Q: What surface does this nanobody cover on its target, a DUF2849 domain-containing protein from Gammaproteobacteria?

Target: MKKLLVIRNQNNHYLGRHGEWLDGSHVSALFRTEHRDAALNELFETNIRDFDLRGEILECEIDKHGYPVVELINPIAAVPDAMPATERAGGEALADDNTAT

Starting nanobody: QVQLQESGGGLVQAGDSLRLSCAASGRTFSTYWMGWFRQAPGKEREFVAASGLNTLYADSVKGRFTISRNNAKNTVYLQMNSLKPEDTAVYYCVAMELEPTPNPRIWRLHKYWGQGTQVTVSS

A model of the two together, with the target as the first chain:
């Protein structure tokens, strides 16, 4: 069974394809590779930009669309205007708050 | 375990050249990335050059510094030409490798630093 490799930092956020740190709720935005040497090289280059990085490489299962299956450990707060309705207001809003893009 | 020993620092004049060396012992083939950072007094440590899958340079040193590697000796070199007073710093060799964790699906980055070698460029 083939696996994908992703990069996670000390805050349990995952490296995005453009060098950003993401919570993993939008898996298509994540950096991923099948190759250990490519993952290692990306972690090294990320560490150049983020000197204090305490990073790790994770081996993940692949979902039916070819994206990595990752755990949402440390969610990033949603943008308050993601919906015009009340879903992000908190209260008893019917929209779930685990919807990160 | 990786231990790093730097050499080649010193006092030179602007325009001069120096070559730094960093030998890794305790050896592992998993040490794939070796490079150099530097830190001037009162400043944050900054990237200089690296040798891994790609060769990378900080913009401030491109065209003047050249990194090279002798894999048989586990040694990386930094040839520094056209030195400027702004290059004055302690230069640190760094090596990075993946270490396993108790979770077999997770590998953690481990960084090894040398003790640093002083480069001083007088005007």
């Amino acid at each position: 069974m083939k696996k994908l490799l992703v990069i996670r930092n000390q805050n349990n956020h995952y490296l995005g394809r453009h060098g950003e740190w993401l919570d993993g709720s939008h898996v298509s935005a994540l950096f991923r590779t099948e190759h250990r040497d490519a993952a290692l090289n990306e972690l090294f280059e990320t560490n150049i930009r983020d000197f204090d990085l305490r990073g790790e490489i994770l081996e993940c299962e692949i979902d039916k669309h070819g994206y990595p299956v990752v755990e949402l450990i440390n969610p990033i707060a949603a943008v308050p205007d993601a919906m015009p309705a009340t879903e992000r207001a908190g209260g008893e809003a019917l929209a779930d708050d685990n919807t990160a893009t | 375990q990786v231990q790093l020993q730097e050499s080649g620092g010193g006092l030179v004049q602007a325009g001069d050249s120096l070559r730094l060396s960093c030998a890794a012992s305790g050896r592992t083939f998993s040490t794939y990335w070796m490079g150099w950072f530097r830190q001037a007094p009162g400043k944050e440590r900054e990237f200089v050059a690296a040798s891994g899958l790609n060769t990378l340079y900080a913009d401030s040193v491109k065209g003047r510094f050249t990194i090279s590697r002798n894999n048989a000796k586990n040694t990386v070199y930094l040839q520094m030409n056209s030195l400027k007073p702004e290059d004055t710093a302690v230069y640190y060799c760094v090596a990075m490798e993946l270490e396993p964790t108790p979770n077999p699906r997770i590998w953690r980055l481990h960084k090894y630093w040398g003790q640093g070698t002083q480069v001083t460029v007088s005007s």

A: It covers a helix, the following loop and a strand, roughly target R36 to E59. Numbering runs sequentially along each chain, without an antibody scheme. All structures and binding changes here come from computation, not experiment.

Q: What does I106V do? This CDR3 isoleucine rests against target E56 and L58.

A: Predicted binding is about the same, so the starting design remains the reference. Valine keeps E56 but loses L58, suggesting that contact matters little.

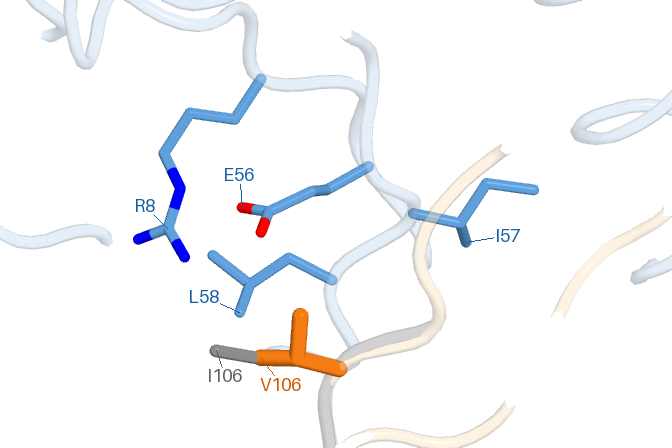
I106V near target E56 and L58, with the old side chain gray, the new one orange and target residues blue. In every panel, a dashed line is a polar contact in that particular model; the text goes by what most predictions agree on, which may be fewer bonds.

Q: And L109Q, where a CDR3 leucine touches target L43 and F44 and pairs its backbone with G55?

A: It is expected to enhance affinity and becomes the reference. Glutamine retains L43 and G55 and adds hydrogen bonds to target N47 and the backbone of target L53. Its amide probably satisfies polar groups that leucine cannot.

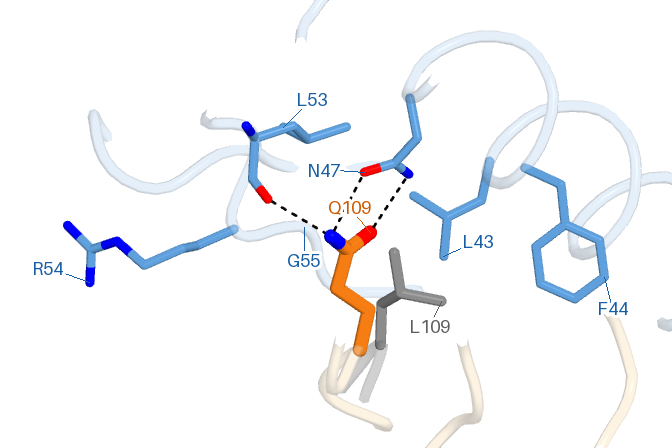
L109Q among target L43, N47, L53 and G55.

Q: What about W33P/I106V/W107L? W33 in CDR1 touches target F44, I106 touches E56, and W107 lies against I57, backbone to backbone.

A: A predicted gain, and all three mutations enter the reference. P33 contacts target L40 and F44, V106 stays on E56, and L107 meets R36 while keeping the backbone bond. Smaller side chains may seat the binder better, though no single mutation can take the credit.

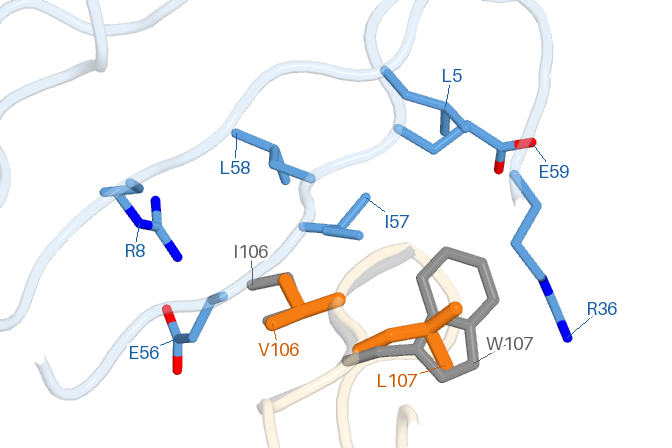
W107L and I106V beside target R36, E56 and I57.

Q: How does M34S/N54S/Q109F fare? M34 grazes target F44, N54 in CDR2 hydrogen-bonds to E45, and Q109 bonds to N47 and the target backbone.

A: It is predicted to weaken binding greatly. The serines preserve the old contacts, but F109 lies on target L43 and F44 without any of glutamine's hydrogen bonds, the likeliest cause.

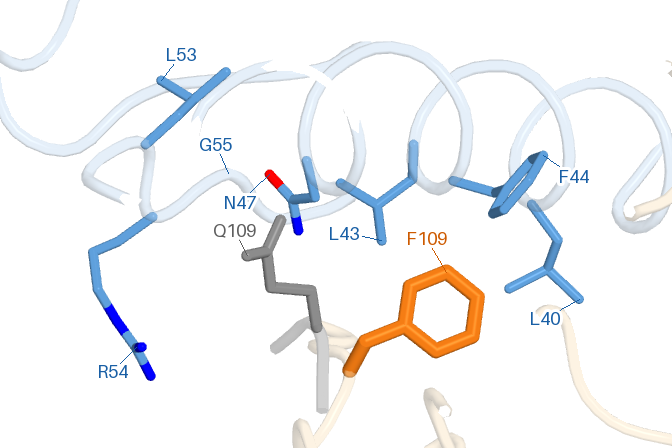
Q109F near target L43, F44 and N47.

Q: And L56D/E97D/L107V? Binder L56 leans on target E45, E97 brushes L40, and L107 contacts R36 and the I57 backbone.

A: The mutant is far inferior by the score. D56 trades E45 for a salt bridge with target R49, D97 has no stable partner, and binder positions 98 and 107 both lose R36. Reduced packing may outweigh the new charge pair.

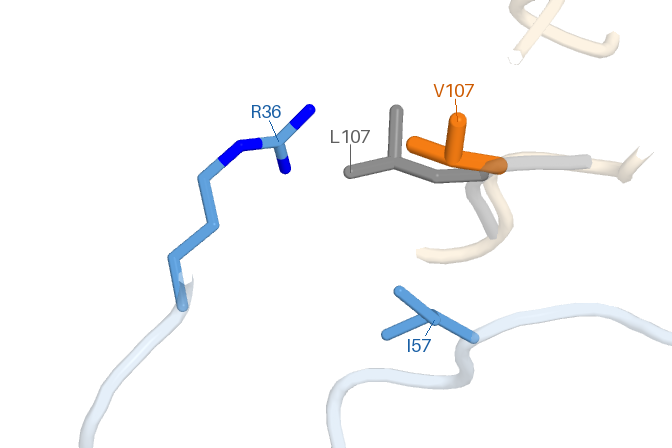
L107V beside target R36 and I57.

Q: What happens with M34L/L98D/R108N? M34 skims target F44, L98 in CDR3 nestles among R36, L40 and I57, and R108 forms a salt bridge with E56.

A: A large predicted loss. The binder cannot be placed reliably, so new contacts are unknown. A charge in leucine's largely nonpolar niche is a plausible cause.

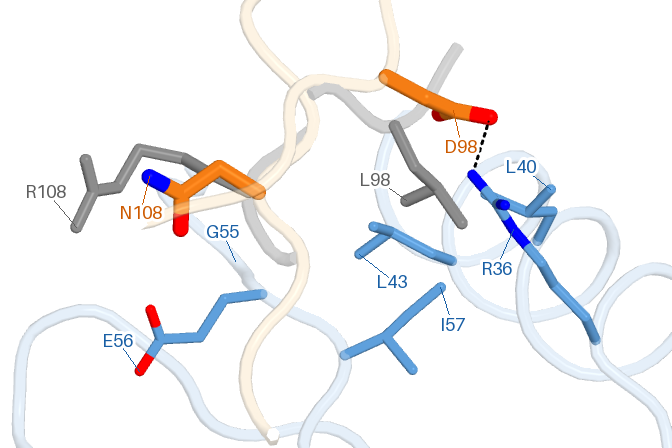
L98D and R108N with target R36, L40, E56 and I57.

Q: What of P33D alone, replacing the proline on target L40 and F44?

A: It is computed to be strongly unfavorable. Aspartate keeps F44 but loses L40, and CDR2's hydrogen bonds to target N41 and E45 disappear. This hydrophobic patch probably tolerates a carboxylate poorly.

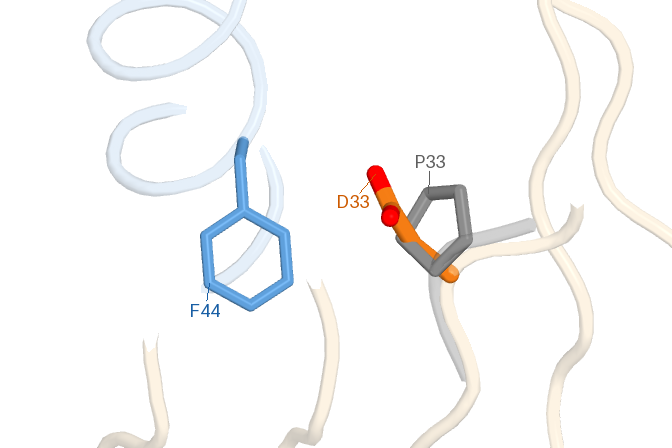
P33D beside target F44, with the old binder overlaid on the new pose.

Q: And P33W/Q109L/K111Y? P33 covers target L40 and F44, Q109 bonds to N47 and nearby backbone, and K111 bonds to N47 and the F51 backbone.

A: This is expected to reduce affinity sharply. W33 adds contact with target N41 and Y111 keeps N47, but L109 retains only L43. Lost hydrogen bonds, including those from CDR2, may explain it.

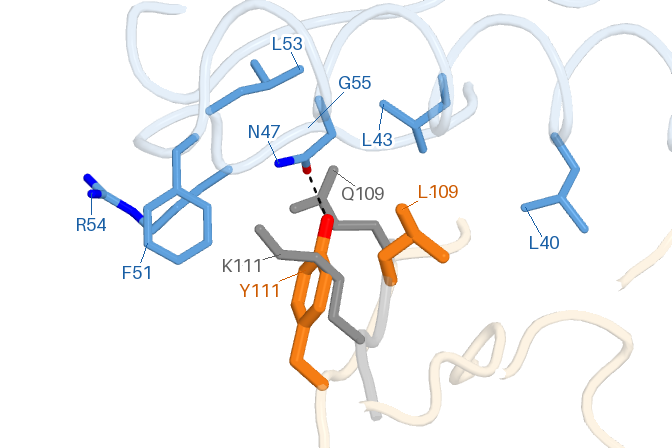
Q109L and K111Y near target L43, N47 and F51.

Q: How about G52R/L53I/L98I? G52 lies just within reach of target N41, binder L53 touches A38 and bonds to N41 through its backbone, and L98 contacts R36, L40 and I57.

A: The prediction is a large loss. R52 only brushes the helix, I53 has no lasting contact, and I98 keeps just target L40. Added bulk and altered branching may both spoil the fit.

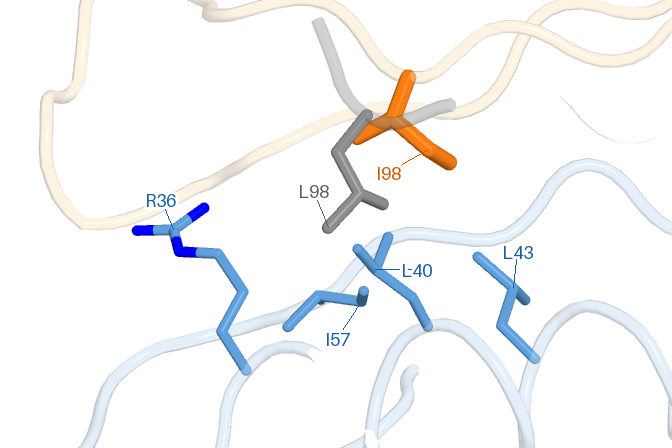
L98I among target R36, L40 and I57.

Q: What does P33N/N54G/V106I do? The old residues touch target L40 and F44, E45, and E56, respectively.

A: By the score it is about level, and the reference stands. N33 touches target F44 and hydrogen-bonds to N41, G54 loses E45, and I106 stays on E56. The E45 bond may be dispensable, or offset by the new one.

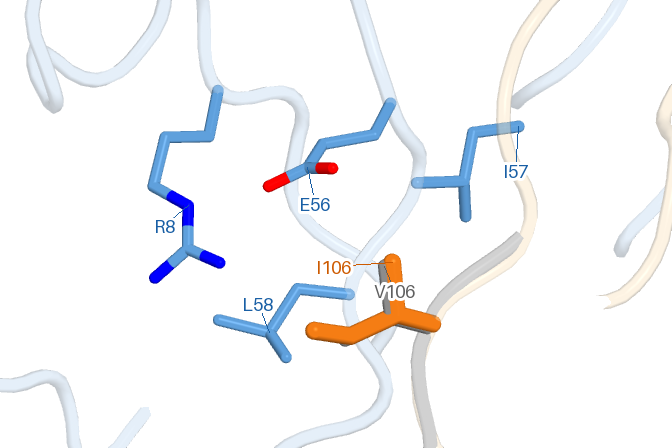
V106I beside target E56 and L58.

Q: And R108E, reversing the charge that pairs with target E56?

A: Little change in affinity is expected, so it is not kept. Two negative charges now sit close together, while binder R105 gains a salt bridge with target E61. Either that compensates or the original pair contributes little.

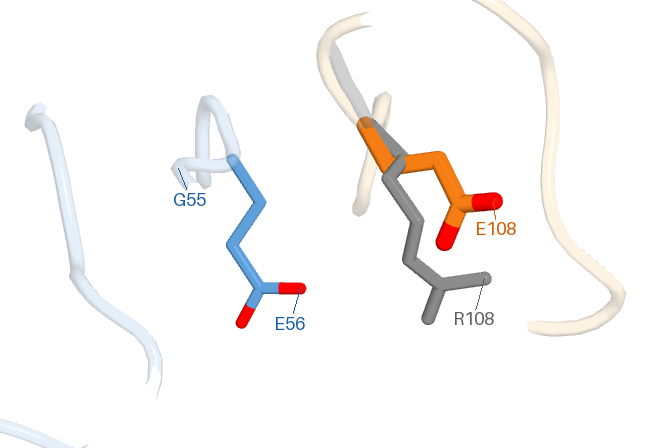
R108E next to target G55 and E56.

Q: What about G35R/L98A/L107V? G35 lightly meets target F44, L98 sits among R36, L40 and I57, and L107 contacts R36 and the I57 backbone.

A: Binding is predicted to weaken severely, and no dependable pose emerges. Shrinking both leucines could leave gaps, while arginine may not fit where glycine was.

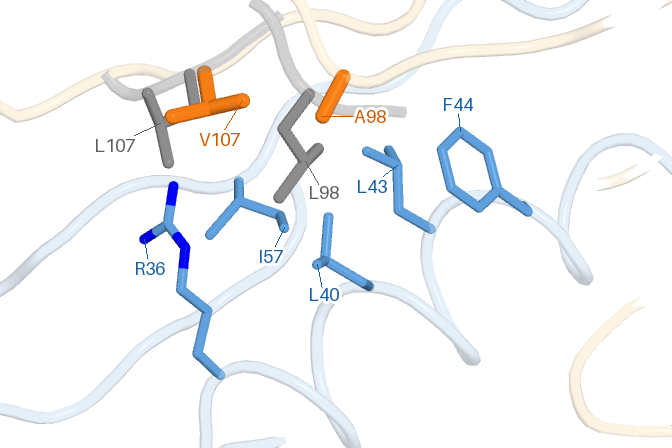
L98A and L107V near target R36, L40 and I57.

Q: And M34I, at the CDR1 methionine that grazes target F44?

A: It is computed to be roughly neutral, leaving the reference unchanged. Isoleucine touches F44 just as lightly, suggesting a peripheral role.

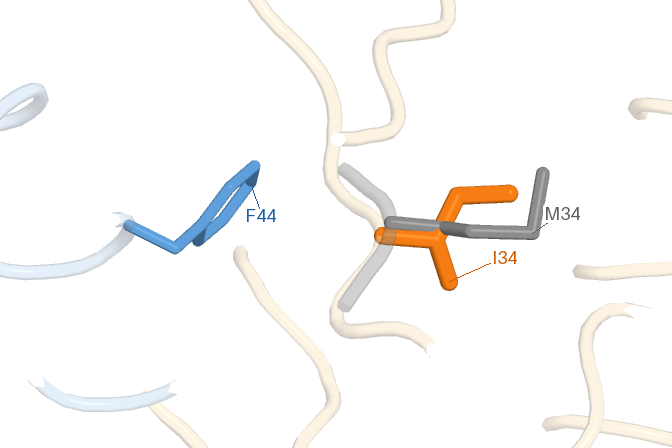
M34I near target F44.

Q: How does P33W/V106I/Q109L fare? P33 rests on target L40 and F44, V106 on E56, and Q109 bonds to N47 and the target backbone.

A: It is much inferior by the score. The pose shifts, with W33 on target F44 and I48, I106 regaining L58, and L109 keeping only the G55 backbone pairing among its hydrogen bonds. Only W107L separates this mutant from the start, so that mutation alone seems insufficient for the earlier gains.

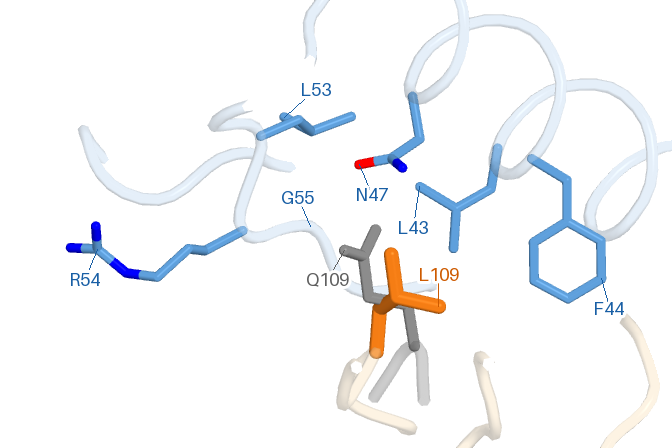
Q109L among target L43, F44, N47 and G55.

Q: What of Y32N, where a CDR1 tyrosine skims target L40?

A: Predicted affinity hardly moves, and the reference stays. Asparagine makes similarly faint contact, so the ring appears unnecessary.

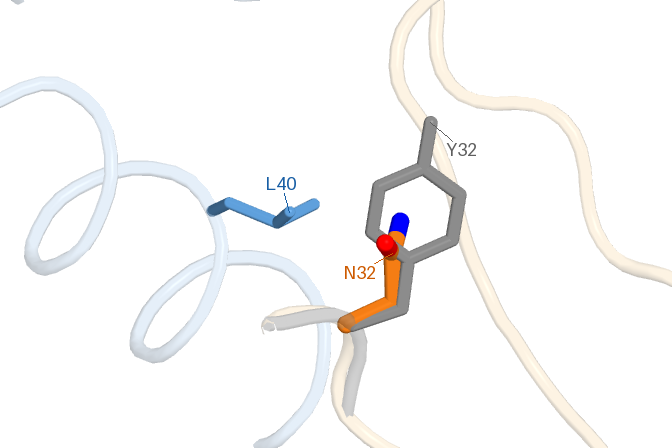
Y32N near target L40, with the old binder overlaid on the new pose.

Q: And P33F/R105H/L107H? P33 touches target L40 and F44, R105 pairs with the E59 backbone, and L107 contacts R36 and the I57 backbone.

A: The combination is computed to be highly unfavorable. Both backbone pairings survive and H105 adds a bond to target E59, but H107 loses R36. F33 reaches N41 while CDR2's hydrogen bonds vanish, as with tryptophan, hinting that a large ring displaces that loop.

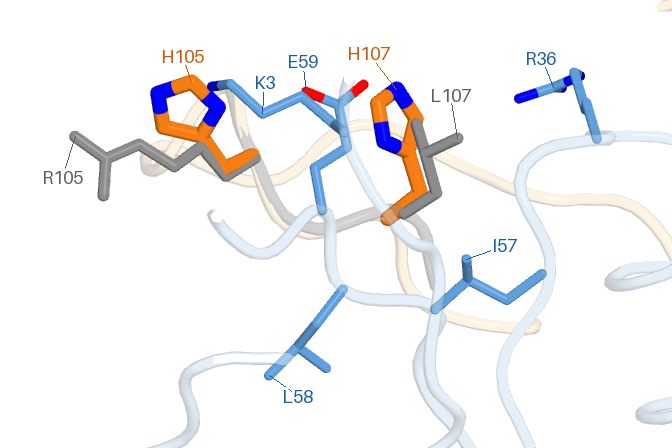
R105H and L107H beside target R36, I57 and E59.

Q: What does L56K do, at the CDR2 leucine lying on target E45?

A: No appreciable change is predicted, and it is not adopted. Lysine keeps the packing and forms a salt bridge with E45, but binder N54 loses its bond there, perhaps an even exchange.

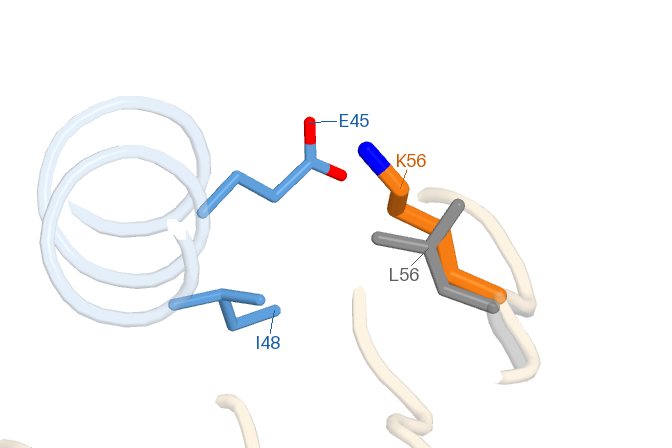
L56K beside target E45 and I48.

Q: Which design is best overall?

A: The one carrying W33P/I106V/W107L/L109Q, which is far superior to the start by the score and has a confidently predicted interface.

Final nanobody: QVQLQESGGGLVQAGDSLRLSCAASGRTFSTYPMGWFRQAPGKEREFVAASGLNTLYADSVKGRFTISRNNAKNTVYLQMNSLKPEDTAVYYCVAMELEPTPNPRVLRQHKYWGQGTQVTVSS

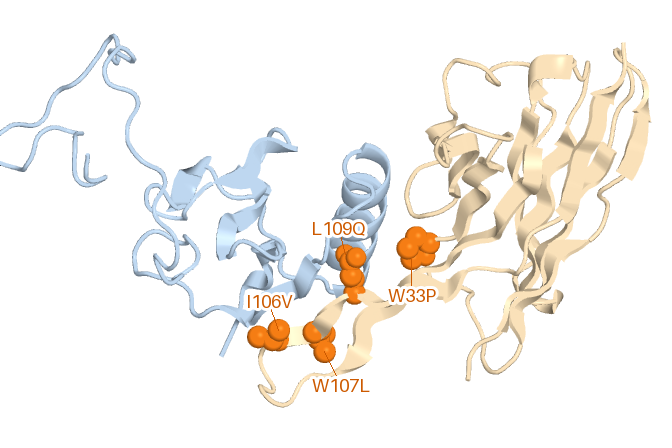
The final complex, with the target pale blue, the binder pale orange and side chains that differ from the start as orange spheres.

Q: What does this target want from a binder?

A: The predictions favor nonpolar cover for the helix, with polar partners beside it. The clearest preference is glutamine at binder 109, bonding to target N47 and nearby backbone. Position 33 suits a small, uncharged residue over target F44. Leucines at 53, 98 and 107 also appear useful, though the evidence comes only from combined mutations.

CDR3 pairs its backbone with target G55, I57 and E59, and framework F37, R45, F47 and W113 cover target I48 and F51, a patch left untested. Binder positions 32, 34, 56, 106 and 108 each tolerate some change.

The predictions argue against aspartate or large rings at 33, hydrophobic replacements at 109, and shrinking or charging 98. An extra salt bridge alone brings no expected gain here.